Shaping a nanobody against a polar loop surface of ribonuclease P protein

A site built mostly from loops and small polar side chains offers a binder little hydrophobic surface to bury, and each polar group it covers needs a partner to replace the displaced water. The site studied here, on the ribonuclease P protein component from Chloroflexota, posed this problem to a 114-residue nanobody. All structures and effects on binding described below were inferred by computation rather than observed.

Target sequence: MLRRQYRLKSSAQIRDVRHTGQSWRSPMLVLVKRSNDLPTSRFAFSVSRRIGNAVVRNRIKRWLREAIRSRLSTIHSGWDVLVIARSAIRGAQHPQIDRAVADLLRSAHLQSGSLGASQSSEENETRSPLSCERSHGLQANA

Starting nanobody: DVQLQESGGGLVQAGGSLRLSCAASGSIHRFNSMGWWRQAPGKEREFVARIRDDGETRLADSVKGRFTISIDSAENTLALQMNRLKPEDTAVYYCFASNPKPYWGQGTQVTVSS

Predicted structure:
């Protein structure tokens, strides 16, 4: 369970993030982020009824929360973040969901990128709306 | 360990200007985010301005158009230019940095007289 300071709980705030935030997509998840005015980041999780019954949805929410909780010390501060489950998450196991969260955090620039990986020249995808030099200041050097 | 030290605070008349600086131990570029927060007597600490490592800036609505945040790489400092100061801007101003561990400066007093 996330501590209170890391929870994005207001329905109005969640709608604001969904409408105004920048998003990144994977087969299993969508991550939406928006800058906040706090020294910490806050997280919410959305698992629609199309994903499964209440037992299935609660299990998926629990695994998503744990994937975030285990990384709190390395996730960048000052963001409101909404994680949305997509239909491909049905049938996924905990390790697959954990990896999907990790990959999206990195793609969304909420964690430092992997060193020596396919590196930044691989991603020119940025959805930072007004960031003048997109996302890839780190693409800089090799 | 990281140390942040603010300077440039003081007493100024309403309508005046001040420039705050924040010096960091080690390279300022190691931070994902830096900014300024302030706390007036009897109030909670509130956000003023932030600059991120991609250059994005954000200012509180109450200071937009009057305050500017910047990084001086050559001086290894974060700066806050405060123009058209109002008595409501009176507060202790704190430098903040994150990598993502949060670090706070000790604060510098800004007093705006009417």
């Amino acid at each position: 369970m996330l501590r209170r300071q890391y929870r994005l709980k207001s329905s109005a705030q969640i709608r604001d993030v969904r409408h105004t935030g920048q998003s990144w997509r994977s087969p299993m998840l969508v991550l939406v982020k928006r800058s906040n005015d706090l020294p910490t980041s806050r997280f919410a999780f959305s698992v629609s009824r199309r994903i499964g019954n209440a037992v299935v949805r609660n299990r998926i929410k629990r695994w998503l929360r744990e994937a975030i909780r285990s990384r709190l010390s390395t996730i960048h501060s000052g963001w409101d973040v909404l994680v949305i489950a997509r239909s491909a998450i049905r049938g996924a196991q905990h390790p697959q969901i954990d990896r999907a969260v990790a990959d999206l955090l990195r793609s969304a620039h909420l964690q430092s990128g992997s060193l020596g990986a396919s590196q930044s020249s691989e991603e020119n995808e940025t959805r930072s709306p007004l960031s003048c030099e997109r996302s890839h200041g780190l693409q800089a050097n090799a | 360990d990281v140390q942040l030290q603010e300077s440039g605070g003081g007493l100024v008349q309403a309508g005046g200007s001040l420039r705050l600086s924040c010096a960091a131990s080690g390279s300022i570029h190691r931070f994902n985010s830096m900014g300024w927060w302030r706390q007036a007597p009897g109030k909670e600490r509130e956000f003023v301005a932030r600059i991120r490592d991609d250059g994005e800036t954000r200012l509180a609505d109450s200071v937009k158009g009057r305050f500017t945040i910047s990084i001086d790489s050559a001086e290894n400092t974060l700066a806050l230019q405060m123009n058209r100061l109002k008595p409501e801007d009176t507060a202790v101003y704190y430098c903040f940095a994150s990598n993502p561990k949060p670090y706070w400066g000790q604060g510098t007093q800004v007093t705006v007289s009417s």

Residues are numbered sequentially along each chain, without an antibody scheme. The nanobody initially met two stretches of the target, Ser35 to Pro39 and Thr74 to Trp79. Its framework residues Trp37, Phe47 and Trp104 lay against the first, as did Arg50 and Arg58 of CDR2 and Phe96 of CDR3. Its Asn32, Ser98 and Pro100 met the second, and Arg52 spanned both. Each variant was made from, and compared with, the best design so far, called the reference.

The variant carrying N32M in CDR1 and S98T in CDR3, modelled with the target, was seemingly a far weaker binder. Asn32 had rested against target His76, and Ser98 had hydrogen-bonded to target Ser77. Added bulk may have crowded this loop, but the variant could not be placed reliably, so its contacts were unknown.

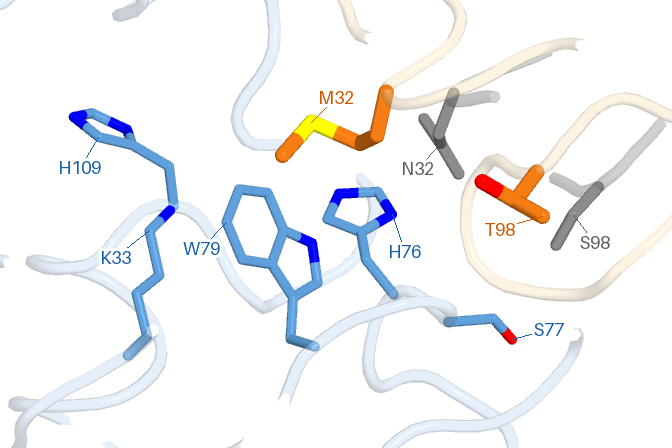
N32M and S98T near target His76, Ser77 and Trp79, with old side chains in gray, new ones in orange and target residues in blue. Here and below, any dashes link polar atoms that lie close in one sampled model; the text counts only contacts that most of the models share.

With N32S in CDR1, D54S in CDR2 and N99T in CDR3, the target was predicted to find the nanobody a far tighter partner. Ser32 stayed against target His76 and added a hydrogen bond to it, plausibly because the short hydroxyl side chain fitted beside the imidazole. Thr99 grazed target Ser112, while position 54 made no lasting contact before or after. The pose also shifted, and no single change could be credited. All three entered the reference.

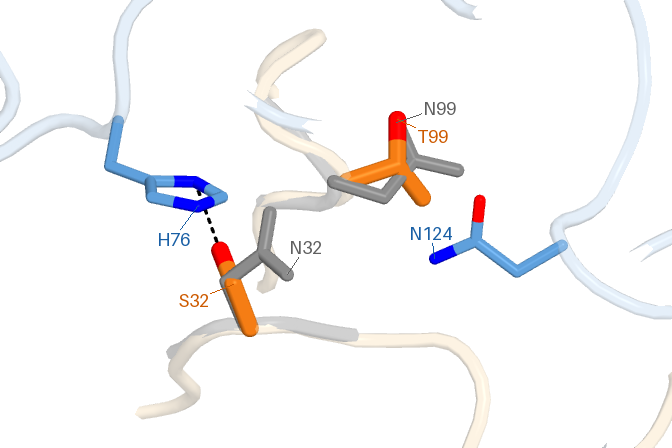
N32S and N99T with target His76 and Asn124.

Predicted binding after R50H and R52I in CDR2 was much worse than that of the reference. Arg50 had hydrogen-bonded to target Ser35 and the backbone of Asn36 and Leu38. Arg52 had bonded to the target backbone at Ser77 and Gly78 while lying against Trp79. No dependable pose emerged, perhaps because histidine lacks arginine's reach and the isoleucine side chain cannot form hydrogen bonds.

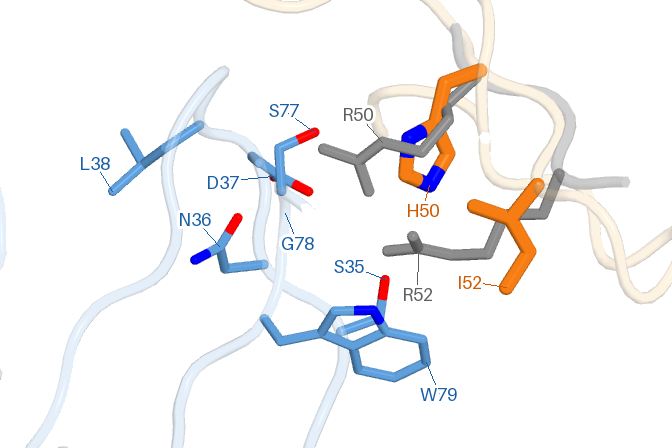
R50H and R52I with target Ser35 to Leu38 and Ser77 to Trp79.

Computed binding strength for the variant with R52Y in CDR2 and P100A in CDR3 was higher than for the reference. Tyr52 lay against target Ser35, Gly78 and Trp79 and hydrogen-bonded to the backbone of Asn36 and Gly78, suggesting that a ring with a polar tip suited the junction of the two stretches. Ala100 touched target Ser73 and Thr74, where proline had covered Thr74 to His76 and Ser112. As the pose shifted, binder Arg50 traded its bond to target Ser35 for one to Asn36, and binder Glu56 and Arg58 gained bonds to the Ser35 side chain and backbone, respectively. Binder Ser32 lost its bond to target His76. Both changes were carried forward.

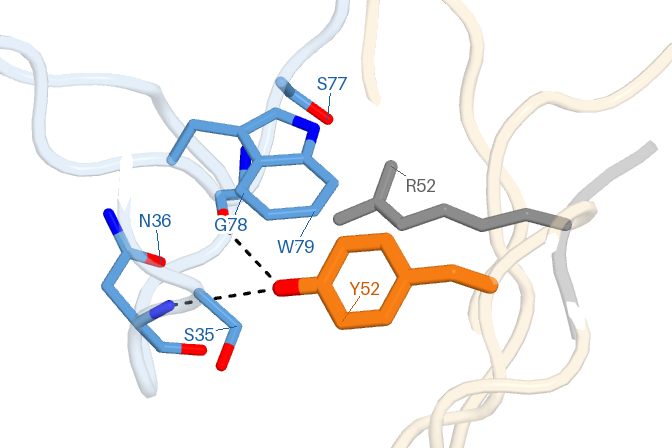
R52Y with target Ser35, Asn36, Ser77, Gly78 and Trp79.

With I51T and G55R in CDR2 and F96I in CDR3, predicted engagement with the target faded sharply. Neither CDR2 position had been in steady contact, whereas Phe96 had lain against target Pro39. Aromatic faces pair well with proline rings, so losing one may have mattered, although the CDR2 changes could also have distorted their loop. The variant had no trustworthy pose.

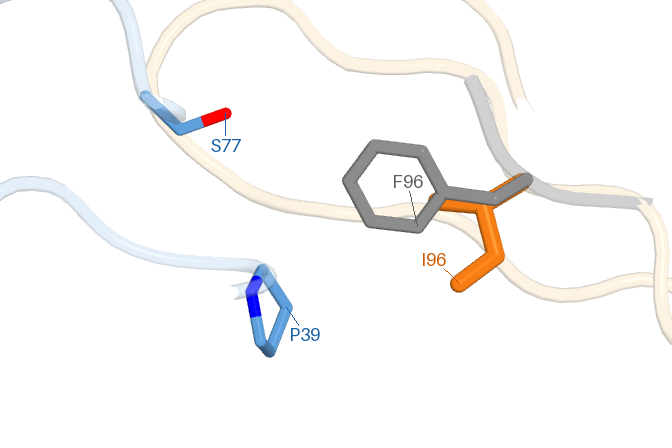
F96I with target Pro39 and Ser77.

When R50S, Y52F and S54I were introduced into CDR2, the modelled complex was far weaker. Its geometry was uncertain, but serine was probably too short to replace the bonds from Arg50 to target Asn36 and Leu38, and phenylalanine kept the ring of Tyr52 without its hydrogen-bonding hydroxyl. Ser54 had made no regular contact.

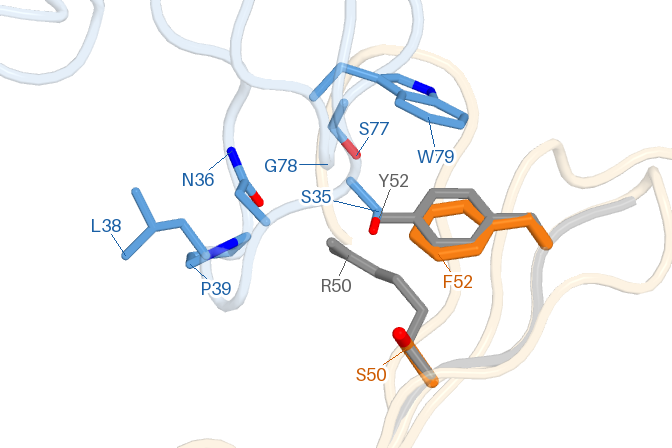
R50S and Y52F with target Ser35, Asn36, Leu38, Gly78 and Trp79.

The CDR2 variant with R50Q, I51E and G55L appeared in the model to be a much weaker binder. Gln50 hydrogen-bonded to target Ser77 instead of Asn36 and Leu38, and neither Glu51 nor Leu55 held a contact. In the shifted pose, binder Trp37 gained contact with target Asp37, but Tyr52 lost its bonds to the target backbone and its packing against Gly78. Arg50 may therefore have helped to seat the tyrosine.

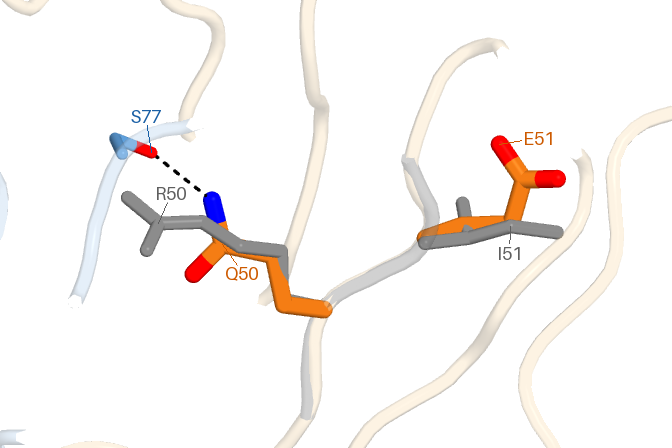
R50Q and I51E with target Ser77.

Engineering S33N into CDR1 and T57I into CDR2 gave the target a partner predicted to be tighter. Ser33 had only brushed target Ser77, whereas the longer amide of Asn33 hydrogen-bonded to both its backbone and its side chain. Binder Thr99 also settled against target His76. Position 57 remained without steady contact, making Asn33 the likelier contributor, though it was not tested alone. This variant became the reference.

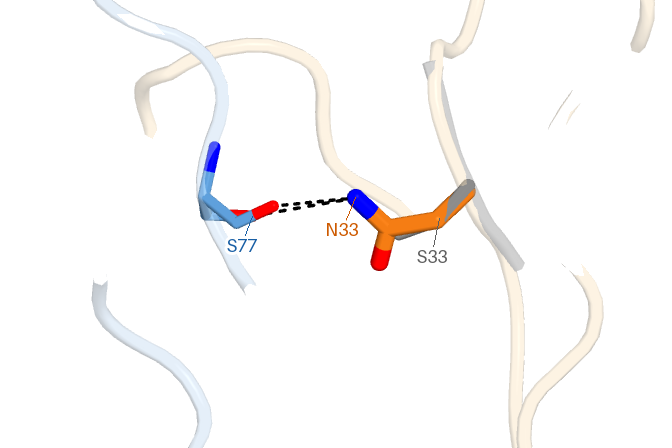
S33N with target Ser77.

After E56S and R58E in CDR2, computed binding was far worse than that of the reference. Both original residues had hydrogen-bonded to target Ser35, and Arg58 had also lain along Ser35 and Asn36 and formed a salt bridge with Asp37. No reliable arrangement was found. The charge reversal plausibly replaced attraction to that aspartate with repulsion.

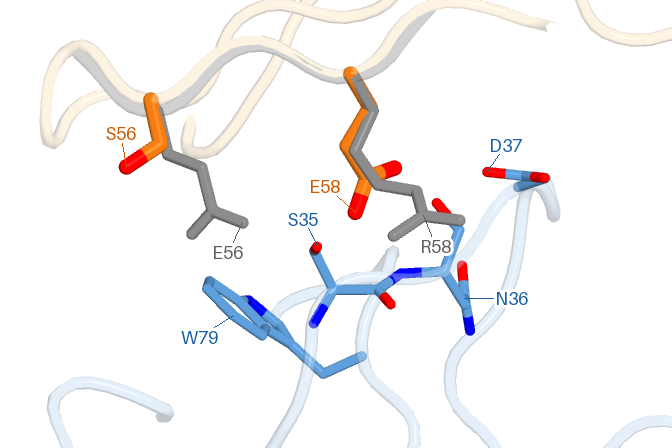
E56S and R58E with target Ser35, Asn36, Asp37 and Trp79.

Predicted binding strength with R58T in CDR2 and A100I in CDR3 was lower than for the reference. In a shifted pose, Thr58 scarcely reached target Ser35 and Asn36, and the arginine's hydrogen bonds and salt bridge were gone. Ile100 touched target Ser73 as well as Thr74, the alanine's partner in the reference, but this apparently did not compensate.

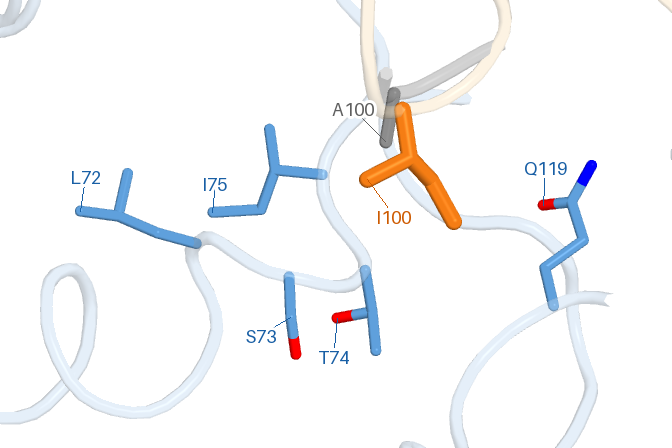
A100I with target Leu72 to Ile75.

For the variant combining S32T, Y52M and F96N, one in each CDR, modelled engagement fell steeply. Threonine added a branch where Ser32 had met target His76, methionine removed the ring and hydroxyl that had linked the target's two stretches, and asparagine replaced the aromatic partner of target Pro39. Without a credible pose, these effects could not be weighed.

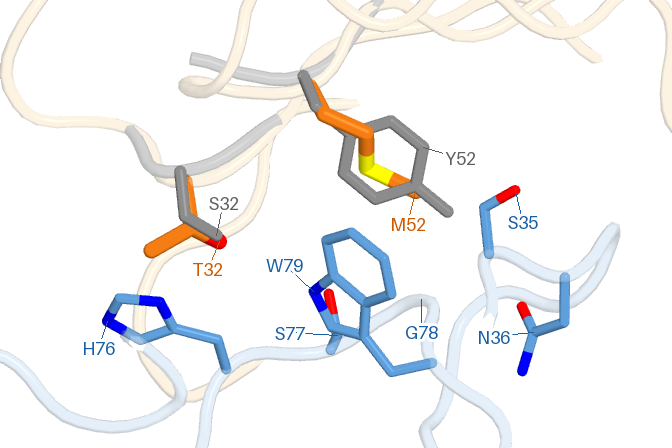
S32T and Y52M with target Ser35, Asn36 and His76 to Trp79.

When S32I in CDR1 and P102L in CDR3 were introduced, the predicted complex was weaker. Ile32 still lay against target His76, and Leu102 made fuller contact with target Pro39 than proline had. The pose shifted, however, and binder Asn33 and Ser98 lost their bonds to the target Ser77 side chain, while Thr99 left His76. New bonds from the binder backbone at Thr99 and Ala100 to Ser77 seemingly did not repay these losses.

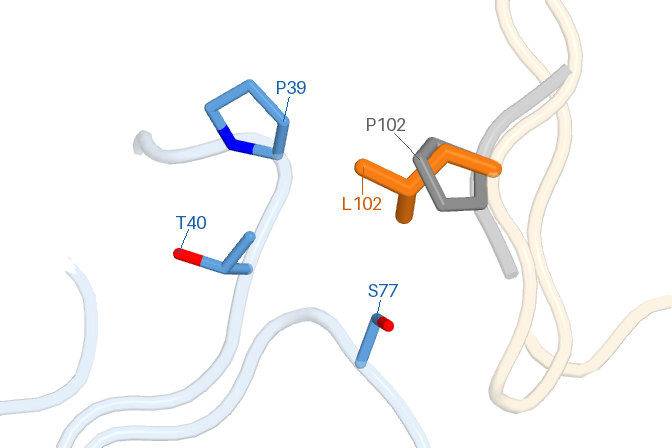
P102L with target Pro39, Thr40 and Ser77.

Modelled with the target, the variant bearing Y52L in CDR2 and F96I in CDR3 seemed a far weaker binder. It gave no well-defined complex. Both changes kept hydrophobic character, which suggested that this alone could not replace the backbone bonds of Tyr52, the flat face of Phe96 against target Pro39, or both.

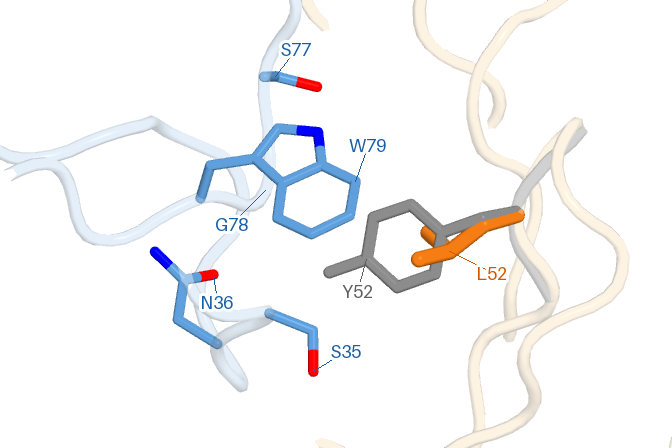
Y52L with target Ser35, Asn36 and Ser77 to Trp79.

With S32D in CDR1 and R50A and Y52S in CDR2, the target was expected to find the nanobody a much looser partner. Aspartate placed a charge where Ser32 had met target His76, while the other changes cut back the side chains that had reached the target backbone at Asn36, Leu38 and Gly78. That truncation was a plausible cause, although the variant's placement remained unresolved.

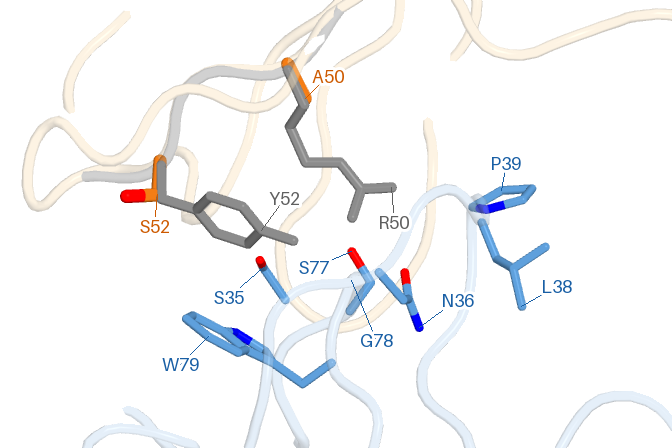
R50A and Y52S with target Ser35, Asn36, Leu38, Gly78 and Trp79.

Predicted binding after S32T in CDR1 and R50Y and Y52I in CDR2 was far poorer than that of the reference. No convincing pose was obtained. A rigid tyrosine at position 50 probably could not reproduce arginine's bonds to target Asn36 and Leu38, and Ile52 offered no polar tip. The effect of threonine beside target His76 could not be separated from these.

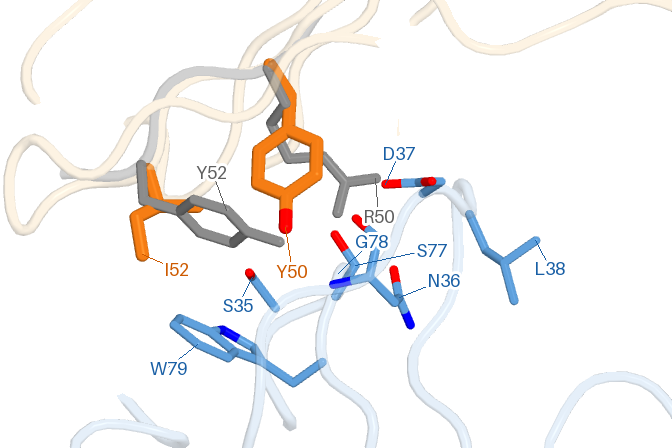
R50Y and Y52I with target Ser35 to Leu38 and Ser77 to Trp79.

The best design overall was the reference established by S33N and T57I, which also carried N32S, R52Y, D54S, N99T and P100A. It was predicted to bind far better than the starting nanobody, and its interface was modelled with confidence.

Final nanobody: DVQLQESGGGLVQAGGSLRLSCAASGSIHRFSNMGWWRQAPGKEREFVARIYDSGEIRLADSVKGRFTISIDSAENTLALQMNRLKPEDTAVYYCFASTAKPYWGQGTQVTVSS

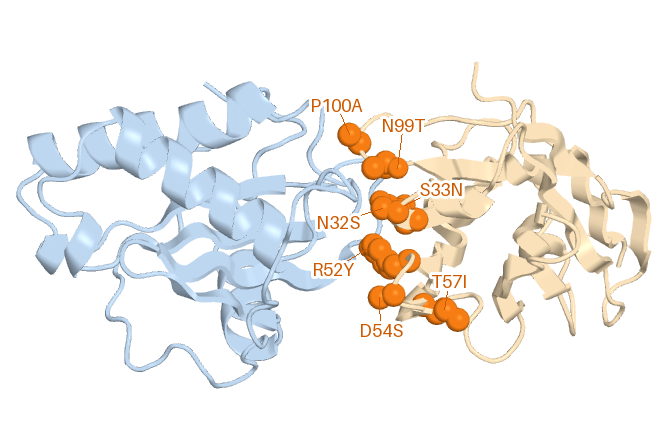
The whole final complex, with the target in pale blue, the binder in pale orange and side chains that differ from the start as orange spheres.

The predictions favored a binder that supplied hydrogen bonds to this target's exposed backbone and small polar side chains. In CDR2, this meant the long donor Arg50 for target Asn36 and Leu38, the ring and hydroxyl of Tyr52 between the two stretches, Glu56 for target Ser35, and the positive Arg58 for target Asp37. Target Ser77 was best served by binder Asn33 and Ser98 and the backbone of Thr99, with the small Ser32 and Ala100 beside target His76 and Thr74. The binder's aromatic Trp37, Phe47, Phe96 and Trp104 covered target Asp37 to Pro39. The predictions disfavored replacing Arg50 or Arg58, removing the ring or hydroxyl of Tyr52, losing the ring of Phe96, and enlarging Ser32. Because every variant combined several changes, these preferences at individual positions remained inferences.